Side-chain changes in a nanobody designed against holin

The target was holin: MNWIQWLEFINNITAPFGFLLTIFTFLLARATRKKLEKTEEITLFNAERAQYLSKLDGIKTVIDESENRKDIIPEKIITNTLKLISELENNYPCLFKHDKITAVALKDIKALKDKTKIPLVEFLDPFNRLYSMFTNRKEIK

The starting nanobody, numbered sequentially rather than by an antibody scheme, was: EVQLVESGGGVVQPGGSLRLSCVASRIDISNYWMAWYRQTPGNQRDWLATIFYDGDTFYADSVKGRFTVSRDNAKNTVYLQMNSLRPEDTALYYCRDGRGDYWGQGTLVTVSS

Co-folded model of the target and the binder:
Amino acid sequence: MNWIQWLEFINNITAPFGFLLTIFTFLLARATRKKLEKTEEITLFNAERAQYLSKLDGIKTVIDESENRKDIIPEKIITNTLKLISELENNYPCLFKHDKITAVALKDIKALKDKTKIPLVEFLDPFNRLYSMFTNRKEIK
Amino acid sequence: EVQLVESGGGVVQPGGSLRLSCVASRIDISNYWMAWYRQTPGNQRDWLATIFYDGDTFYADSVKGRFTVSRDNAKNTVYLQMNSLRPEDTALYYCRDGRGDYWGQGTLVTVSS
């Protein structure tokens, strides 16, 4: 076995490890970039949390202040709440990952969009669960 | 300390118009809801209108179509445009900041002929 054949033998053995290392490095870099994007999203949400909480609090106050304590929620309140939910889901998908309480609250409010004459109780329960998410002092991590 | 200062009140004849202003100091109202209330002697405060950070508004039935709430975040100011004023609109008008539950001192509106 001459010196050139020995080099070819080593190259044939080591080339698959170089290829696998390159793939592993690419996957690790991709995973790191994905994690950085999630962290940026969470950071941006926490910076804007105050305005979302203010809208939820304001909607709650409008319901409480209405001259006629109605058993039926006005459609404008439903529409404004759904608009906020759409904004949150579009801008912060990670915020609504596997938190079961939040996911159920959003689903319950969305189910109201096709109904007419929505009872106050059917709206307030999922709304209050969503509101409690924003009043929890522990941030999403 | 936080202050809300209402202005623009006065005496006006029925059917007239006034524009009230509420200037906030030492707080930034841009991200928060603001509201207008009024109070007559011996009665509790009545909610009139609310405006949100994104410009959405809600009105009490008694003023819907006559009053318009607006905001100018650059001037840190909320406005209440009151049209088609009636004698029953005579009251002390307050603005409210929902963040810290702060209230102004009020501006008097008198509607009489």

All structures and effects described here were predicted by computation, and none was measured experimentally.

The first candidate, W33→F in CDR1, was predicted to be strongly affinity-lowering. In the parent, W33 lay against target helix residues S54, G58 and T61, with a hydrogen bond to D57 and a backbone hydrogen bond to S54. The variant could not be placed reliably, perhaps because phenylalanine is smaller and lacks the indole NH donor.

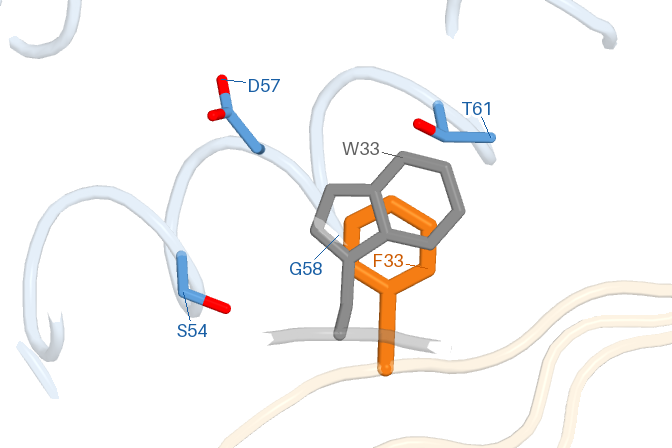
W33→F is shown with target S54, D57, G58 and T61, with the old side chain gray, the new one orange and target residues blue. In every panel, a dashed line is a polar contact in that particular model; only those that persist from model to model count as bonds in the text.

The D54→Y variant, changed in CDR2, lost much of its predicted affinity. D54 had formed a salt bridge with target K55, which a neutral tyrosine cannot reproduce. No dependable pose emerged.

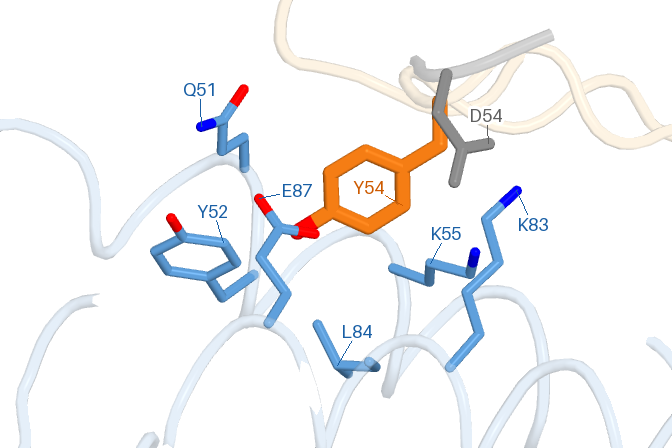
D54→Y is overlaid on the parent's pose near target K55, K83 and E87.

Modelled engagement by the F52→Y variant waned sharply, leaving its position uncertain. F52 in CDR2 had rested on target K55, G58 and I59. The added hydroxyl may have found neither room nor a polar partner on this largely nonpolar patch.

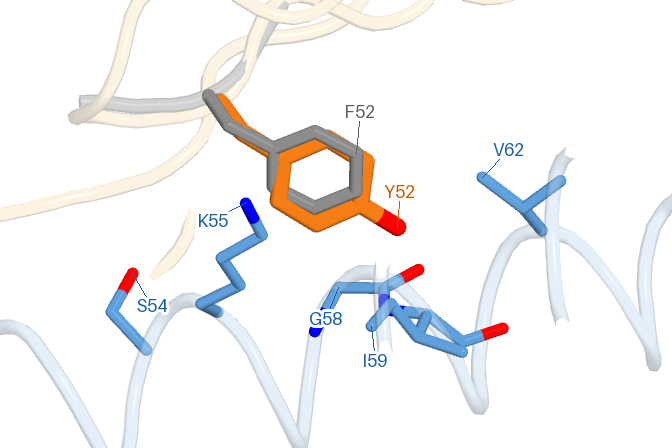
F52→Y is overlaid on the parent's pose near target K55, G58 and I59.

Predicted binding with N31→D in CDR1 held about level. Like the asparagine, D31 touched target Q51, and it added a hydrogen bond to that residue. The bond brought no evident benefit, and N31 was retained.

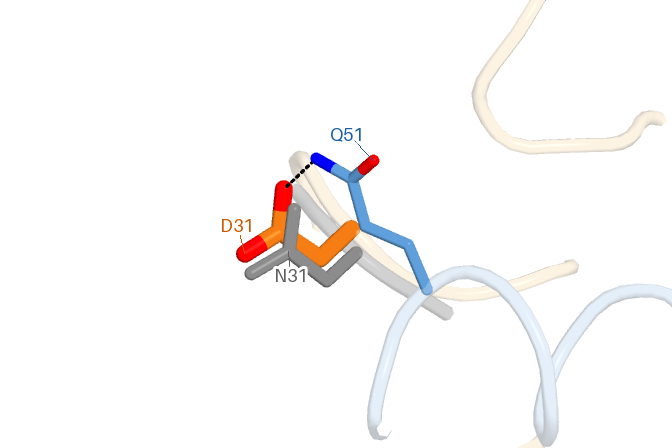
N31→D is shown with target Q51.

D54→R appeared highly detrimental to modelled binding and gave no reliable pose. It put a positive charge where the aspartate had paired with target K55. Repulsion was plausible, but the similar result with tyrosine pointed to loss of the carboxylate as the shared cause.

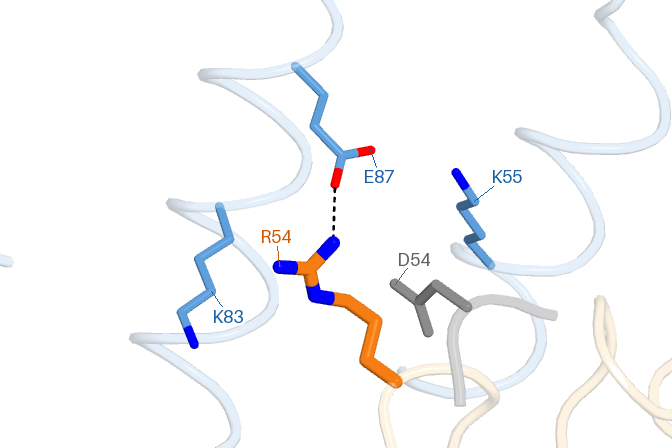
D54→R is shown with target K55, K83 and E87.

The predicted outcome of D56→Y with T57→I, both in CDR2, was a large loss of binding. D56 had formed salt bridges with target K55 and K83 and touched N80, while T57 had a backbone hydrogen bond to target K76. Removing the charge was a likely cost, although the changes were not separated and the pose was unresolved.

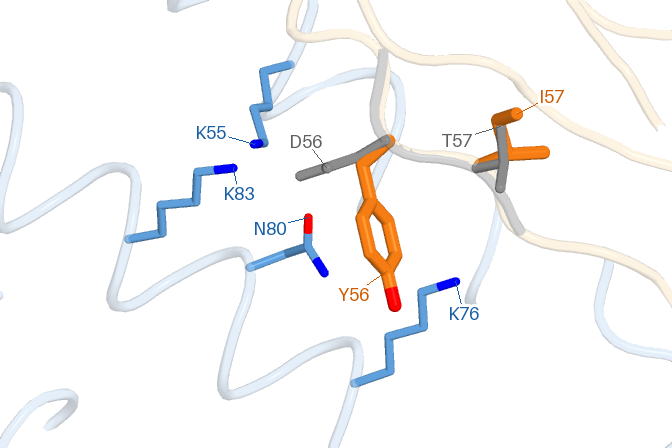
D56→Y and T57→I are overlaid on the parent's pose near target K55, K76, N80 and K83.

The candidate combining Y53→R in CDR2 with R96→N in CDR3 was classed as strongly affinity-lowering in the prediction. Y53 had lain against target Q51 and K55, and R96 had formed a salt bridge with target E65. The pair brought a positive charge near the lysine and removed one from the glutamate. Either could have accounted for the lack of a dependable pose.

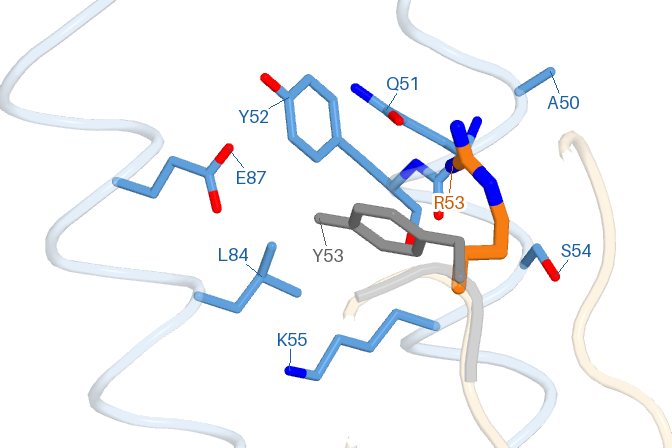
Y53→R is overlaid on the parent's pose near target Q51, K55 and E87.

The F52→G variant lost predicted affinity by a wide margin and could not be positioned with confidence. Glycine left no side chain to cover target K55, G58 and I59. Together with the tyrosine result, this suggested a need for a bulky but nonpolar group.

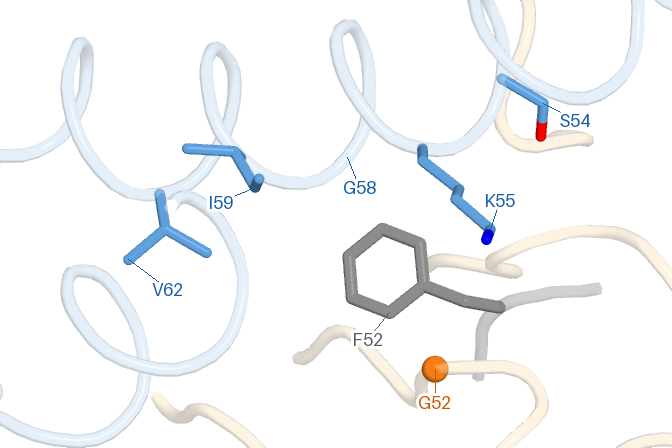
F52→G is shown with target K55, G58 and I59.

Computed engagement by the D56→M variant fell steeply, with no settled pose. Methionine offered no charge to target K55 and K83. Because this change stood alone, it supported the inference that the aspartate's salt bridges mattered.

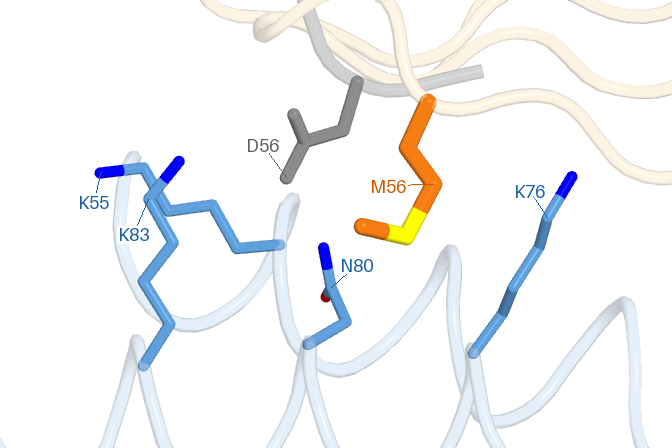
D56→M is shown with target K55, N80 and K83.

Predicted binding with N31→F worsened greatly, and the placement became unreliable. N31 had touched only target Q51. Since aspartate was tolerated there, the large nonpolar ring may have suited this polar spot poorly.

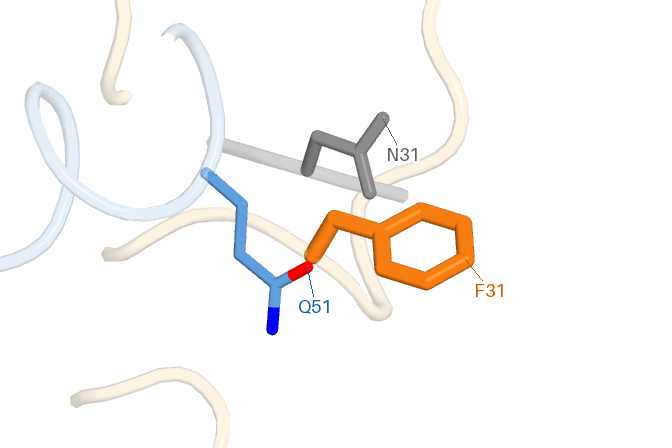
N31→F is shown with target Q51.

T50→V with F58→Y, both in CDR2, appeared very harmful to modelled binding. T50 had contacted target V62, and F58 had spanned target V62, K76, I77 and N80. One change removed a hydroxyl and the other added one. With no trustworthy pose, the contacts did not explain so large an effect.

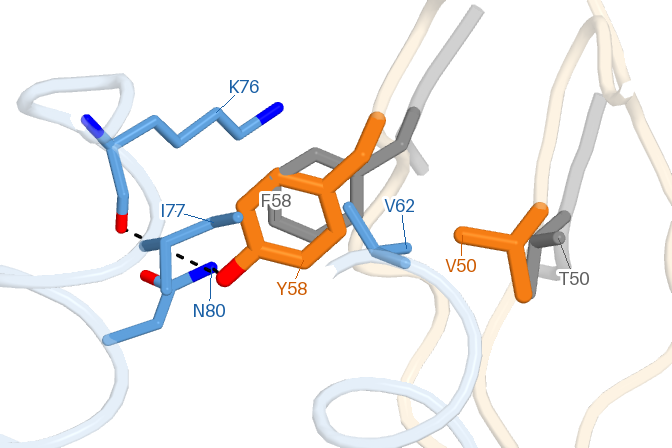
F58→Y and T50→V are shown with target V62, K76, I77 and N80.

The predicted outcome of T57→Y with F58→Y was no real change in binding. Y57 kept the backbone hydrogen bond to target K76, which needs no particular side chain. Y58 still lay on target V62, K76 and I77 and hydrogen-bonded to N80. Binder N31 and D56 gained hydrogen bonds to target Q51 and N80, respectively, but D56 lost its salt bridge to target K83, so the effects may have cancelled. Tyrosine at 58 was thus tolerable in this pairing, but neither change was kept.

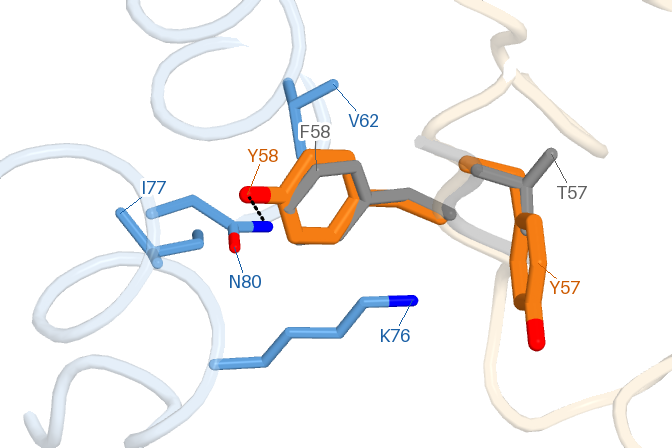
F58→Y and T57→Y are shown with target V62, K76, I77 and N80.

Variant N31→S was predicted to be affinity-enhancing. Serine touched target Q51 just as asparagine had, so that contact did not explain the gain. A small polar group may simply have fitted more easily, consistent with the results for aspartate and phenylalanine. This candidate became the parent.

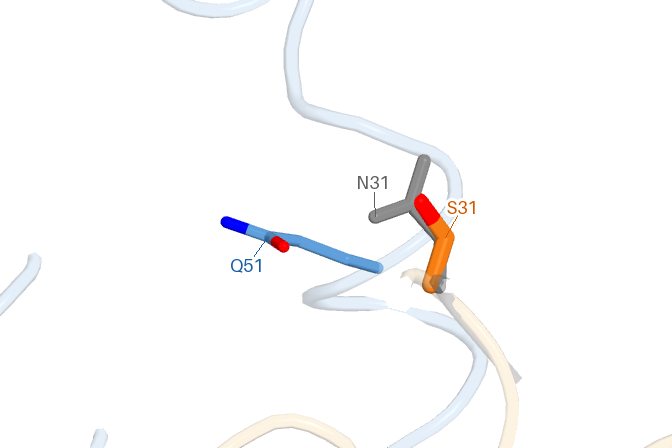
N31→S is shown with target Q51.

The variant with W33→M and R99→P lost much of its computed affinity and had no reliable pose. Methionine lacked both the flat ring that had covered target S54, G58 and T61 and a donor for target D57. R99 in CDR3 had made no consistent contact, but proline could have altered the loop. The earlier W33→F result suggested that losing tryptophan might have been enough.

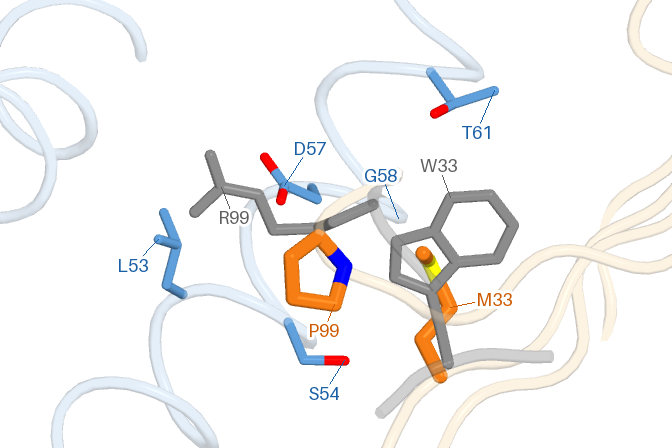
W33→M and R99→P are shown with target S54, D57, G58 and T61.

Predicted engagement by the variant carrying Y53→H and F58→W weakened greatly. In this parent, Y53 lay on target Q51 and K55 and also hydrogen-bonded to target E87, which the shorter histidine might not reach. Tryptophan may have crowded the surface around target V62, K76, I77 and N80. The pose was uncertain, and neither change could be singled out.

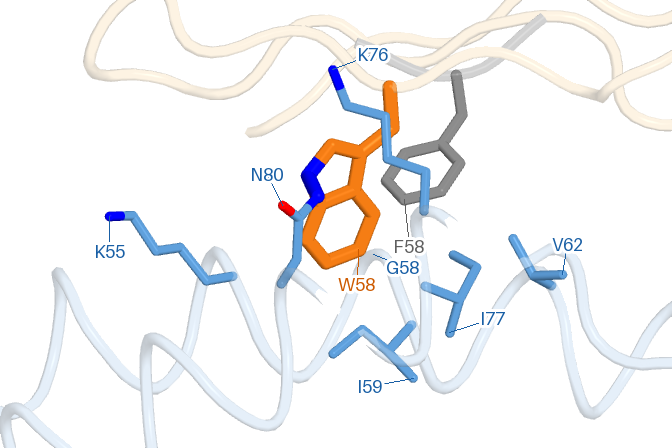
F58→W is shown with target V62, K76, I77 and N80.

Modelled binding with F52→Y and Y53→H worsened markedly, with no dependable placement. Both rings had contacted target K55, with F52 extending to target G58 and I59, and Y53 to target Q51 and E87. F52→Y had been damaging alone, so this candidate revealed little about histidine.

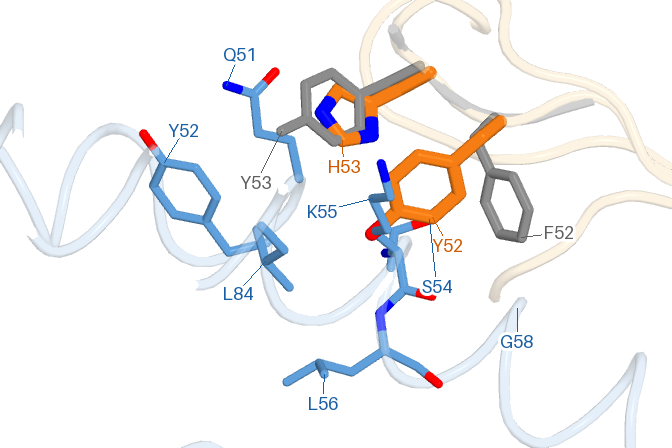
Y53→H and F52→Y are overlaid on the parent's pose near target Q51, K55 and G58.

T50→I with F58→I appeared highly beneficial to predicted binding. I50 kept the contact with target V62 and extended to G58, while I58 gave up V62 but stayed on target K76, I77 and N80. Elsewhere, binder D56 shifted its packing from target N80 to K83, W47 lost contact with target E65, and D54 lost a salt bridge that it made with target K83 in this parent. Binder D46 came close to the like-charged target E67. Despite these apparent costs, the isoleucines may have filled the nonpolar surface better, one growing as its neighbor shrank. Neither was tried alone, and both were kept.

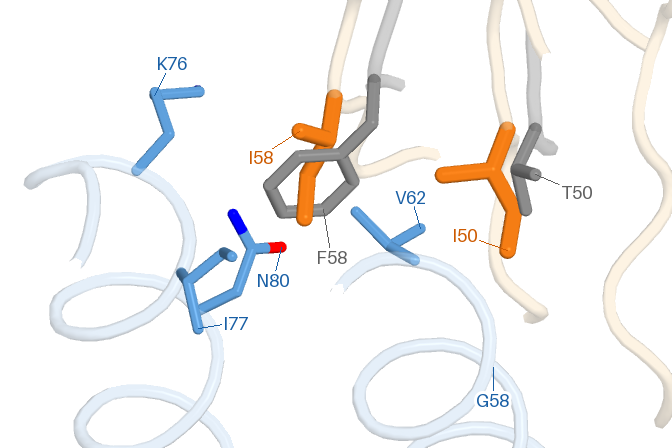
F58→I and T50→I are shown with target G58, V62, K76, I77 and N80.

That candidate was the best overall, carrying N31→S, T50→I and F58→I. It had a confidently modelled interface and was predicted to bind far better than the starting design.

Its sequence was: EVQLVESGGGVVQPGGSLRLSCVASRIDISSYWMAWYRQTPGNQRDWLAIIFYDGDTIYADSVKGRFTVSRDNAKNTVYLQMNSLRPEDTALYYCRDGRGDYWGQGTLVTVSS

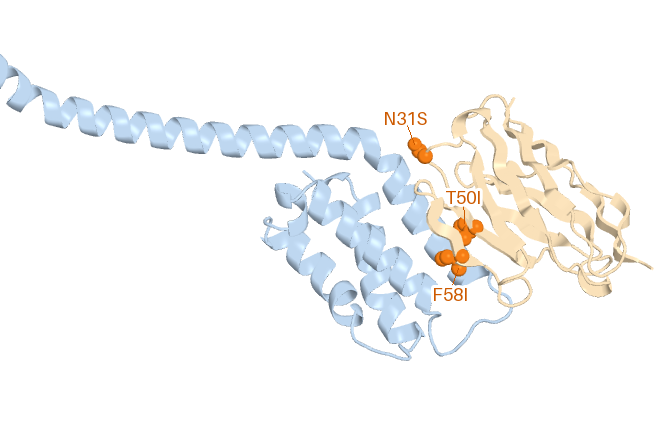
The final complex is shown with the target pale blue, the binder pale orange and the side chains that differ from the start as orange spheres.

The predictions favored nonpolar coverage of target G58, I59, V62 and I77, supplied by phenylalanine at binder position 52 and isoleucines paired at 50 and 58. They also favored tryptophan at 33, offering a broad ring and a donor for target D57, aspartates at 54 and 56 facing target K55 and K83, and a small polar serine at 31 beside target Q51. Binder Y53, bonded to target E87, and R96, paired with target E65, persisted, although they were only ever changed alongside other residues. Framework residues Y37, W47 and D61 contacted target E65, V62 and K70, respectively, but were never varied.

The predictions argued against removing the negative charge at binder 54 or 56, replacing W33 with a smaller residue, adding a hydroxyl to F52 or deleting its ring, and placing a bulky ring at 31. Additional hydrogen bonds did not by themselves bring a predicted gain.